Side-chain requirements for a nanobody against a DUF192 domain

The binder covered a surface formed mainly by loops, together with part of a helix and the neighbouring strands, on a DUF192 domain-containing protein from the Microgenomates group. All structures and binding effects described here were predicted by computation, and none was measured in the laboratory.

Target sequence: MGRETSVVRVGQKVIEVEVARTQQEHERGLSKRMKLPPENGMFFVFTDRGQYSFWMKDMMFPLDFIWIDGDKVVEITQDVPFPETGKNITTVTPAMPIDKVIEVNGGFINSANIHIGDKFEVLN

Starting nanobody: EVQLVESGGGLVQAGGSLRLSCAASGSIGSIYEMGWYRQAPGKQRVVVASIFSDGETYYSNSVKGRFTISRDNAKNTVYLQMNSLKPEDTAVYYCWLMRHGAPDYWGQGTQVTVSS

Backbone model:
Amino acid sequence: MGRETSVVRVGQKVIEVEVARTQQEHERGLSKRMKLPPENGMFFVFTDRGQYSFWMKDMMFPLDFIWIDGDKVVEITQDVPFPETGKNITTVTPAMPIDKVIEVNGGFINSANIHIGDKFEVLN
Amino acid sequence: EVQLVESGGGLVQAGGSLRLSCAASGSIGSIYEMGWYRQAPGKQRVVVASIFSDGETYYSNSVKGRFTISRDNAKNTVYLQMNSLKPEDTAVYYCWLMRHGAPDYWGQGTQVTVSS
């Protein structure tokens, strides 16, 4: 079965996203994926505003994180490494409360010129 | 919700051993990390050891070779076997649990005191 998808805009950048809403979808995230196409991401949606931890366990490529509260980017985390043989599993937790996060390929935030304060919206 | 209950702390002489337990209950999920942080008086809480639900482990450099983390899947319980204890290991030990895309959960803490 196909996963829920959406289209979002962050600042001036349009991103095609798979949507993760349930605990099971959150737990799996992008783990064990061989790659993520350019301009694609995973959009995590939370019922409550809070600080949610994310890890790179079983990831196969680096990620950028775009942390969103309401309709604005409140924090960014860039170039988070994926584990290699011999394992170092990185965990990221936002310093700011958030209700959404977008995971994209490492380097995406720089190439898309995304900054804290940028507007976020769902385009459908 | 997840609840964590630690036990097994106490007073022990340097060179001795203790075993901490942490039982998890509630909506734990199937993919998670559990483990131990510790906080000595006046210091920040720091990681000690952890174990993922698939069995993968982590140890801080200060405890490698002396501490062993393990789990009992049937009881959703993790254990920290602490051998060759030093006065520097004196701290409140906190169980914690993390899931990807979830809040972190913390126990109330259990005191470990290592006398010289």
């Amino acid at each position: 079965m196909g996963r829920e998808t959406s289209v979002v805009r962050v600042g001036q950048k349009v991103i095609e996203v798979e949507v993760a809403r349930t605990q099971q979808e959150h737990e799996r995230g992008l783990s064990k994926r061989m790659k993520l196409p350019p301009e694609n991401g995973m959009f995590f949606v939370f019922t409550d505003r809070g600080q949610y931890s994310f890890w790179m366990k079983d990831m196969m490529f680096p990620l950028d994180f775009i942390w969103i509260d309401g309709d604005k980017v409140v924090e960014i985390t860039q170039d988070v490494p994926f584990p290699e043989t011999g394992k170092n599993i990185t965990t990221v937790t936002p310093a700011m409360p958030i209700d959404k996060v977008i995971e994209v390929n490492g380097g995406f935030i720089n190439s898309a010129n995304i900054h804290i304060g940028d507007k976020f919206e769902v385009l459908n | 919700e997840v609840q964590l209950v630690e036990s097994g702390g106490g007073l022990v002489q340097a060179g001795g051993s203790l075993r901490l337990s942490c039982a998890a209950s509630g909506s734990i999920g199937s993919i998670y990390e559990m483990g131990w942080y510790r906080q000595a008086p006046g210091k920040q809480r720091v990681v000690v050891a952890s174990i993922f639900s698939d069995g993968e482990t982590y140890y801080s450099n200060s405890v490698k070779g002396r501490f062993t983390i393990s789990r009992d899947n049937a009881k959703n319980t993790v254990y920290l076997q602490m051998n060759s204890l030093k006065p520097e290991d004196t701290a409140v030990y906190y169980c914690w649990l993390m899931r990807h895309g979830a809040p972190d959960y913390w126990g109330q803490g259990t005191q470990v005191t290592v006398s010289s």

Residues were numbered sequentially along each chain, without an antibody numbering scheme. Of the nanobody's binding loops, CDR3 ran alongside the target's Tyr52 to Trp55, while CDR1 and CDR2 approached the target's Glu27, Trp55, Lys57 and Ile89. Every edit was made in the binder, and each design was built on and compared with the running best, initially the starting nanobody.

For the Arg99His+Gly101Glu design, the interface was predicted to be far weaker. In CDR3, Arg99 had hydrogen-bonded to the target's Gln23, and the backbone of Gly101 to the target's His26 and Ser53. The variant could not be placed reliably on the target. Histidine has less reach than arginine, and glutamate adds bulk and charge where the backbone lay close to the target, so either edit may have been responsible.

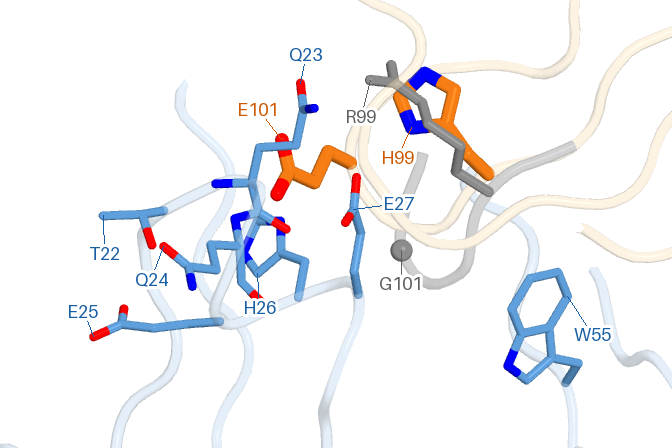
Arg99His+Gly101Glu laid onto the earlier pose near the target's Gln23, His26 and Glu27, with old side chains in gray, new ones in orange and target residues in blue. The close-ups each come from a single predicted structure, whose polar contacts are dashed; the text follows the consensus of the predictions, so the two can differ.

Relative to the running best, His100Ser+Gly101Glu made a much poorer predicted binder. His100, in CDR3, had rested against the target's Glu27, Phe44, Phe54 and Trp55 and hydrogen-bonded to the backbone of His26 and Trp55. No dependable pose emerged. Serine could hardly fill that aromatic site, although the accompanying glutamate prevented a separate judgement.

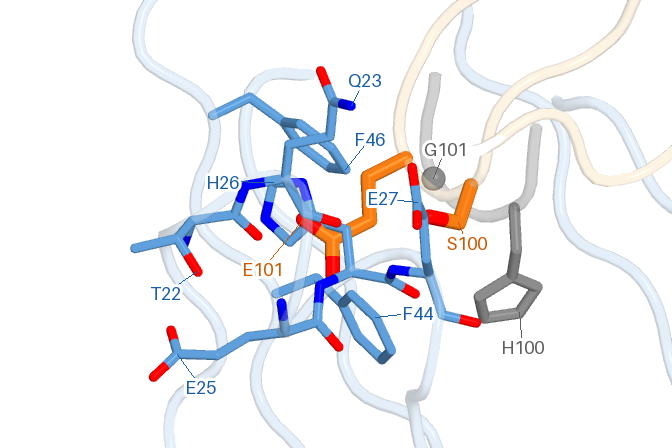
His100Ser+Gly101Glu laid onto the earlier pose near the target's His26, Glu27, Phe44 and Phe46.

Swapping in Gly29Asp+Phe52Trp was expected to leave a far weaker binder. Gly29, in CDR1, had grazed the target's Gln23 and Glu27, while Phe52, in CDR2, lay against the target's Trp55, Lys57 and Ile89. The new pose was uncertain. Aspartate may have been repelled by Glu27, or tryptophan may have been too large.

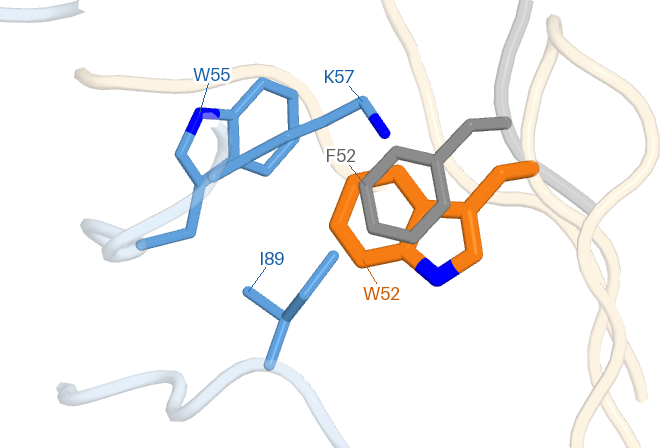
Phe52Trp with the target's Trp55, Lys57 and Ile89.

Carrying Gly29Glu+Phe52Gly, the binder was predicted to engage the target much less readily. It too lacked a reliable pose. Glycine removed the ring that had met the target's Trp55, Lys57 and Ile89, and an acid was again introduced near the target's Glu27. Both were plausible causes.

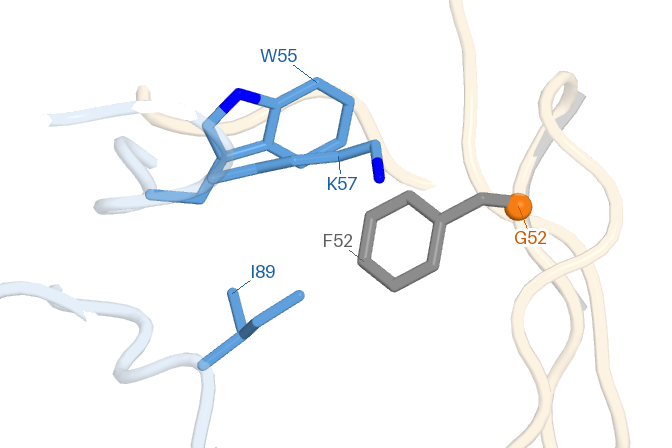
Phe52Gly laid onto the earlier pose beside the target's Trp55, Lys57 and Ile89.

With Ile31Lys+Tyr32Asp, the modelled complex seemed more loosely bound. In CDR1, Ile31 had leaned on the target's Glu27 and Trp55, and Tyr32 had brushed Trp55. The variant's position could not be established. Placing charged groups beside the tryptophan may have cost nonpolar contact, whatever attraction lysine offered to Glu27.

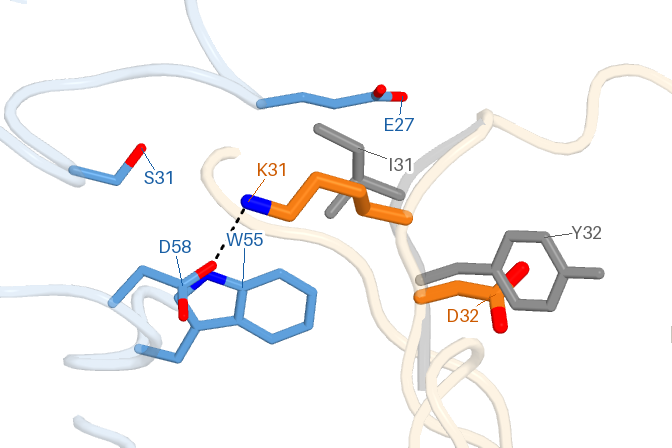
Ile31Lys+Tyr32Asp with the target's Glu27, Ser31, Trp55 and Asp58.

For Ile31Phe alone, the computed interface was far weaker, and no trustworthy pose replaced the original. Phenylalanine kept the position nonpolar but exchanged a branched chain for a broad ring. In this background, the ring may have fitted poorly against the target's Glu27 and Trp55.

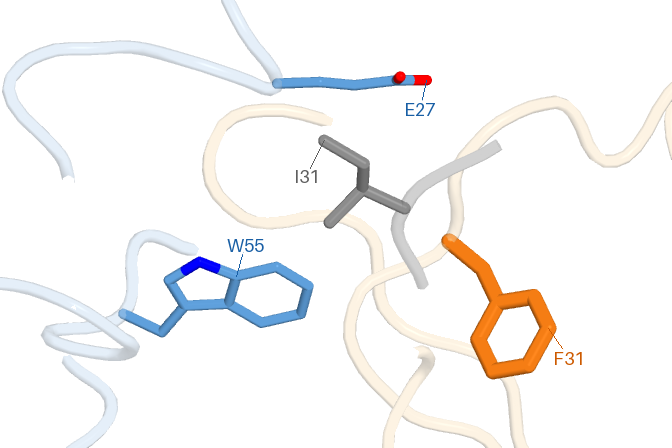
Ile31Phe laid onto the earlier pose beside the target's Glu27 and Trp55.

Compared with the running best, Asp54Asn+Glu56Asn gave a much poorer predicted binder. Both CDR2 acids had formed salt bridges with the target's Lys57, although Asp54 also lay near the target's like-charged Asp58. The neutral variant found no convincing pose, suggesting that some negative charge was useful opposite the lysine.

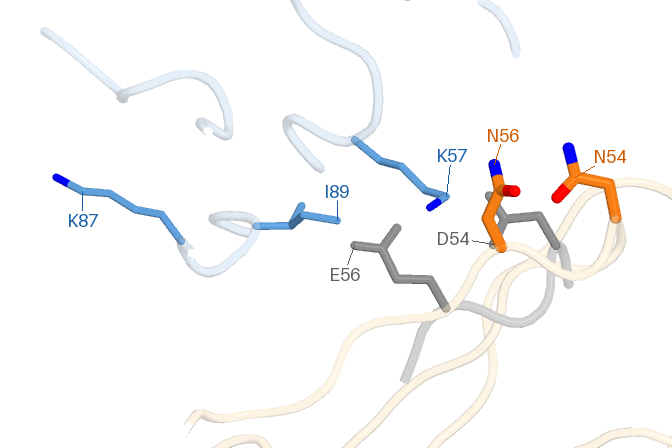
Asp54Asn+Glu56Asn with the target's Lys57, Lys87 and Ile89.

Introducing Pro103His was expected to weaken binding greatly. Pro103, in CDR3, had sat against the target's Tyr52, and the variant could not be positioned with confidence. Proline both packs well on aromatic rings and restrains the backbone, and histidine probably failed to reproduce one or both roles.

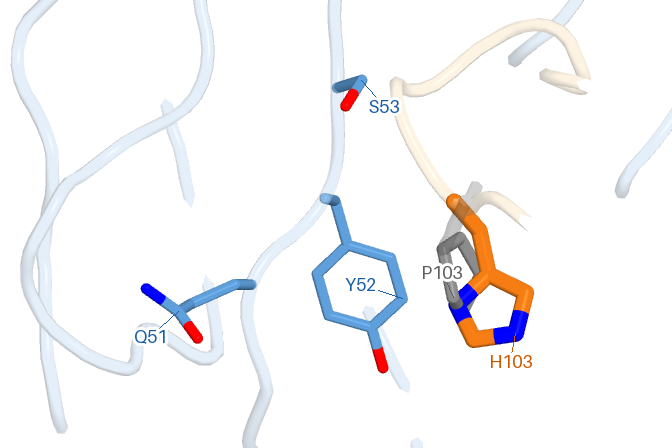
Pro103His laid onto the earlier pose near the target's Gln51, Tyr52 and Ser53.

Bearing Ala102Ile+Asp104His, the nanobody was predicted to bind far less readily. Both CDR3 residues had hydrogen-bonded to the target's Ser53, Ala102 from backbone to backbone. The resulting pose was unreliable. A branched side chain might have crowded that pairing, or histidine might have been a poor substitute for the carboxylate. The starting nanobody remained the running best.

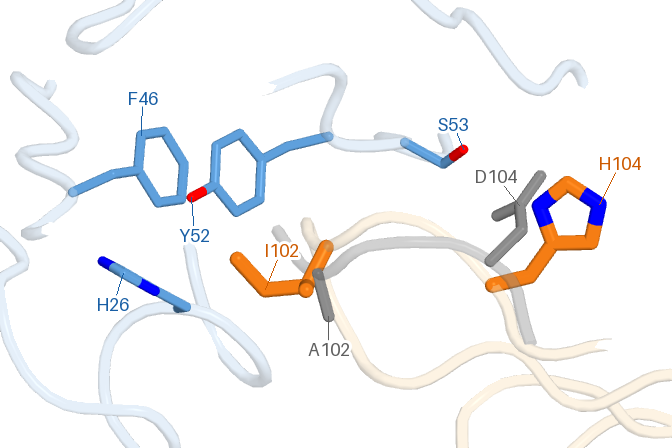
Ala102Ile+Asp104His laid onto the earlier pose near the target's His26, Phe46, Tyr52 and Ser53.

With Gly101Ala, the modelled complex seemed more tightly bound. Alanine kept the backbone pairing with the target's Ser53 and, in place of glycine's hydrogen bond to His26, packed against the target's His26, Phe44, Phe46 and Phe54. The binder's Ser30 also gained hydrogen bonds to the target's Glu27. The methyl group apparently filled a small aromatic hollow, and the edit was carried forward.

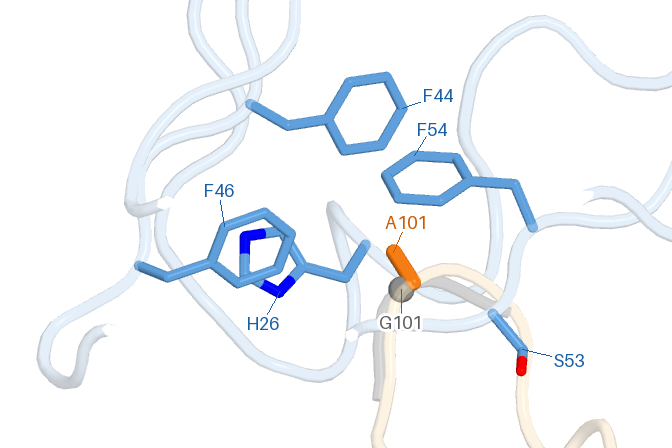
Gly101Ala with the target's His26, Phe44, Phe46, Ser53 and Phe54.

For the Ile31Phe+Tyr58Ser design, the interface was predicted to be weaker. Ile31 had packed on the target's Trp55, whereas phenylalanine only skimmed Trp55 and Glu27. In CDR2, serine turned the slight contact of Tyr58 with the target's Asn88 into packing and a hydrogen bond. However, the binder's Ser30 and Arg99 lost their bonds to the target's Glu27 and Gln23. The losses presumably outweighed the gain, and neither edit was kept.

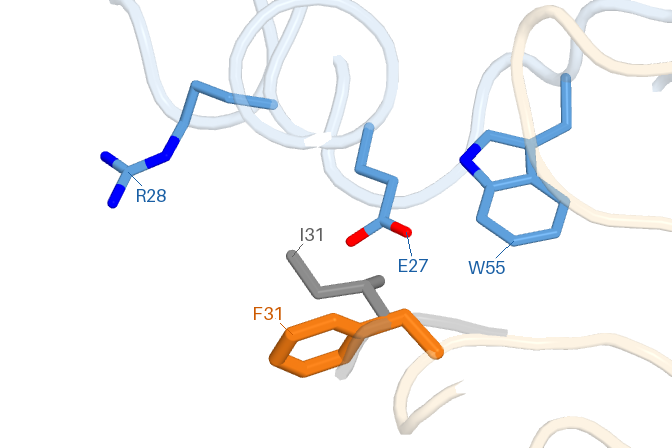
Ile31Phe with the target's Glu27, Arg28 and Trp55.

Relative to the running best, Glu56Ile+Tyr58Asn made a better predicted binder. Position 56 traded its salt bridge with the target's Lys57 for packing on Ile89. Asn58 lay against the target's Asn88 and hydrogen-bonded to the backbone of Ile89, as suits a short amide. The binder's Tyr59 gained a backbone bond to Asn88, and its Glu33 met the target's Trp55. The Ser30 and Arg99 bonds disappeared here too, so they were evidently dispensable. Both edits were kept, though their contributions could not be separated.

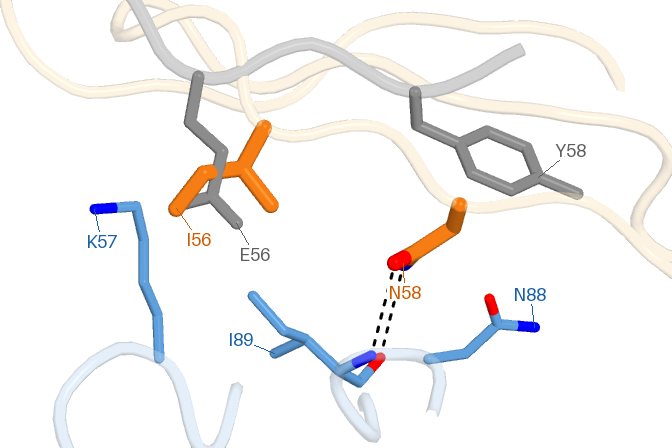
Glu56Ile+Tyr58Asn with the target's Lys57, Asn88 and Ile89.

Swapping in Tyr59Asn left predicted binding about the same. This CDR2 residue bonded to the target's Asn88 through its backbone both before and after, which probably explained why the side chain mattered little. Tyrosine was retained.

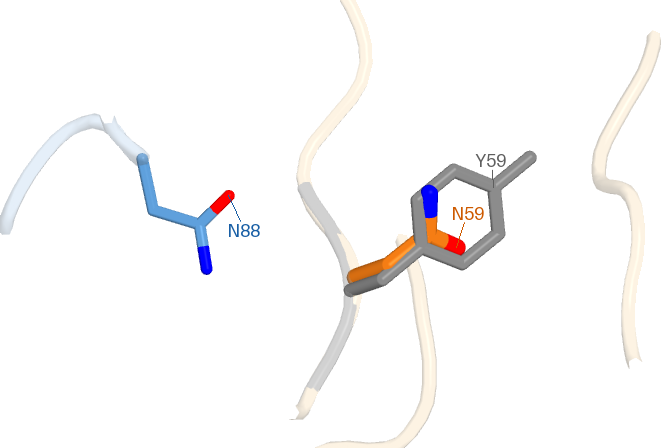
Tyr59Asn with the target's Asn88.

Carrying Ala101Pro, the binder was expected to engage the target much less readily. Proline gave up alanine's aromatic hollow and its pairing with the target's Ser53, and met Gln23 instead. The binder's Tyr32 gained contacts, but its Ile31 and Glu33 left the target's Trp55, and its Met98 left the target's Thr91. Proline has no backbone amide hydrogen and restricts the chain's shape, which likely forced this rearrangement. Alanine stayed.

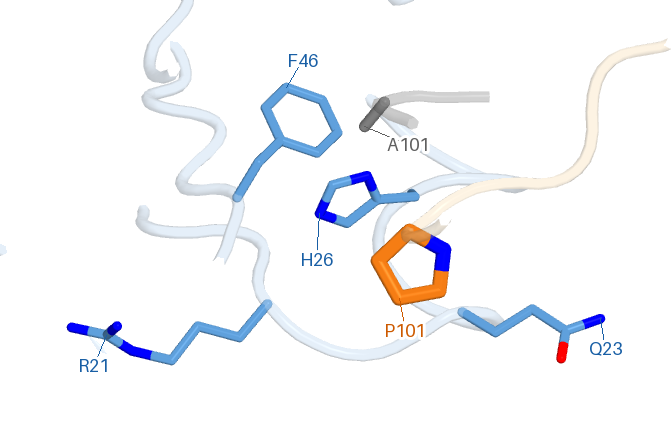
Ala101Pro, with the old binder laid onto the new pose, near the target's Arg21, Gln23, His26 and Phe46.

With Glu33Leu, the modelled complex seemed far more tightly bound. This CDR1 position packed on the target's Trp55 in both designs, so the contacts alone did not explain the gain. A reasonable inference was that leucine covered the ring without the cost of withdrawing a carboxylate from water. This design became the running best.

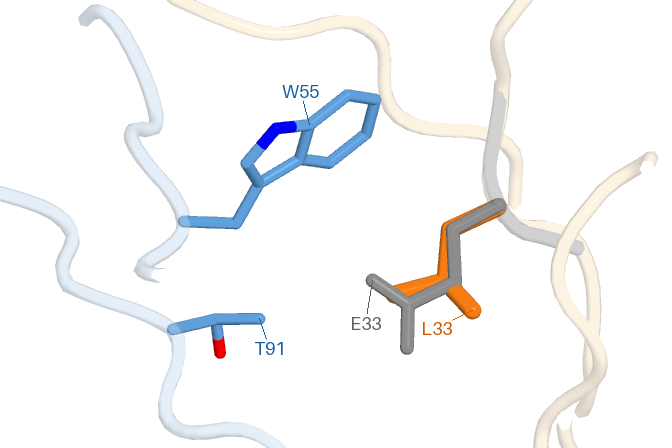
Glu33Leu with the target's Trp55 and Thr91.

For the Phe52Ser design, the computed interface was weaker. Serine lost the ring's contact with the target's Trp55 and only brushed Lys57 and Ile89. The binder's Tyr59 and His100 also lost hydrogen bonds, to the target's Asn88 and Trp55 respectively. Phenylalanine thus appeared to steady the interface beyond its own site, and it was retained.

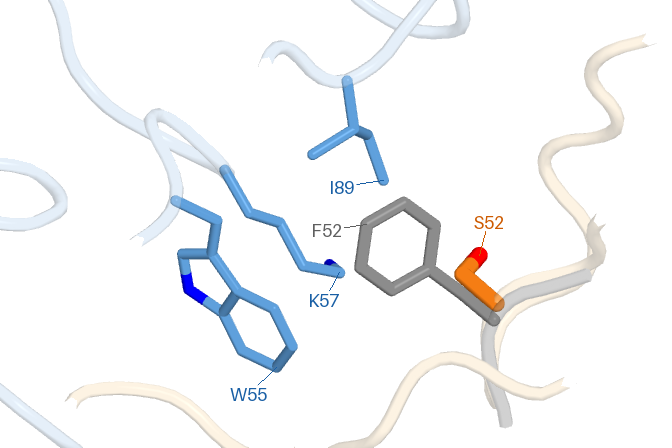
Phe52Ser with the target's Trp55, Lys57 and Ile89.

Against the running best, Asn58Val made a much poorer predicted binder. Valine kept no lasting contact where asparagine had engaged the target's Asn88 and the backbone of Ile89, and the binder's Tyr59 lost its bond to Asn88. Since valine is of similar size but has no polar group, the amide's hydrogen bonding was probably what counted. Asparagine stayed.

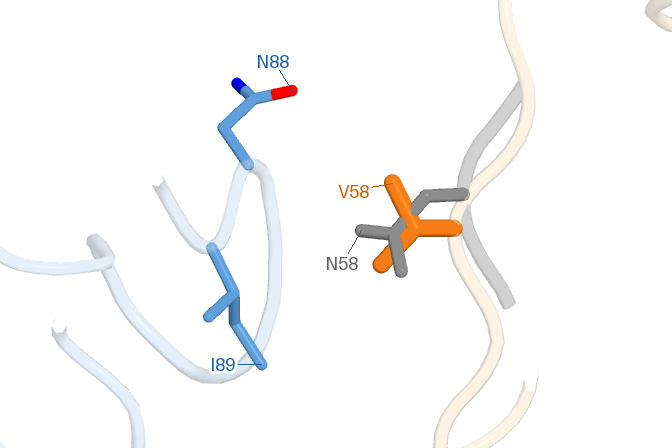
Asn58Val with the target's Asn88 and Ile89.

Introducing Ile31Phe+Arg99Tyr was expected to leave a stronger binder. Where isoleucine had met the target's Glu27 and Trp55, phenylalanine now packed on Trp55 and Lys57. Tyr99 lightly touched the target's Ser53 and Trp55, much as arginine had, but no longer reached Gln23. The binder's Ile56 lost contact with the target's Ile89. Both edits were kept. Because Ile31Phe had featured in poorer designs earlier, the gain may have come from Tyr99 or from a better fit of the ring in the altered interface.

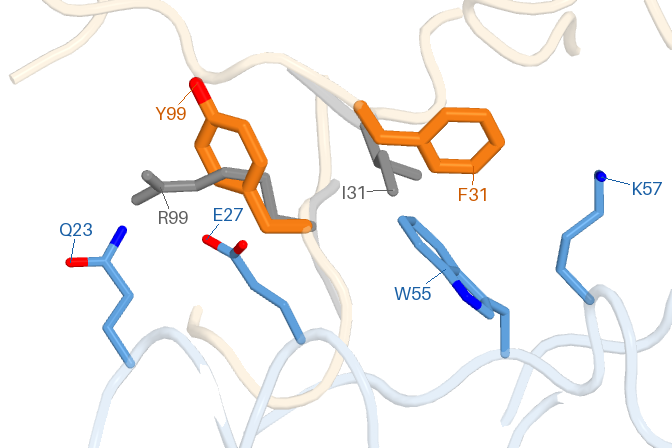
Ile31Phe+Arg99Tyr with the target's Gln23, Glu27, Trp55 and Lys57.

The best design overall therefore carried Ile31Phe+Glu33Leu+Glu56Ile+Tyr58Asn+Arg99Tyr+Gly101Ala. It was predicted to bind far better than the starting nanobody, and its interface was modelled with confidence.

Final nanobody: EVQLVESGGGLVQAGGSLRLSCAASGSIGSFYLMGWYRQAPGKQRVVVASIFSDGITNYSNSVKGRFTISRDNAKNTVYLQMNSLKPEDTAVYYCWLMYHAAPDYWGQGTQVTVSS

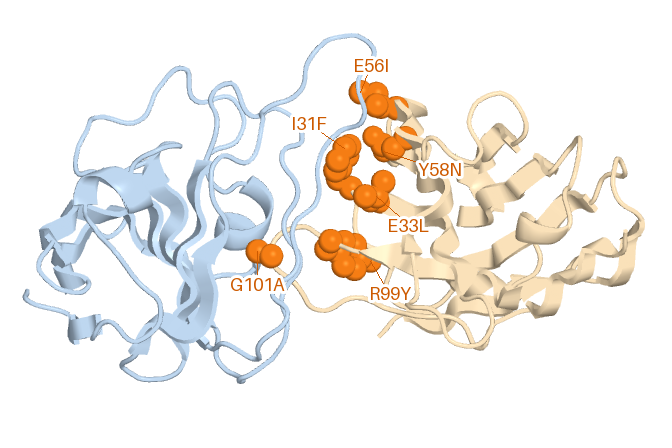
The whole final complex, with the target in pale blue, the binder in pale orange and side chains that differ from the start as orange spheres.

Taken together, the predictions favored nonpolar cover for the target's Trp55, supplied by the binder's Leu33, Phe52 and Met98, with Phe31 suitable only in some contexts. In CDR3 they favored His100 against the target's aromatic residues, a small alanine at 101 in the hollow by Phe44, Phe46 and Phe54, and proline at 103 against Tyr52. The target's Ser53 was held by the backbone of the binder's Ala101 and Ala102 and by Asp104. In CDR2, the preferred arrangement kept Asp54 opposite the target's Lys57 and a hydrogen-bonding asparagine at 58 beside the target's Asn88 and Ile89. The binder's position 56 did not need to be acidic, and position 59 accepted either tyrosine or asparagine.

The predictions argued against glutamate at binder position 33, serine at 52, valine at 58, proline at 101 and histidine at 103. On evidence from paired edits only, they also discouraged acids at 29 and 101, charged residues at 31 and 32, glycine or tryptophan at 52, serine at 100, larger side chains at 102 and 104, and removing both acids that faced the target's Lys57.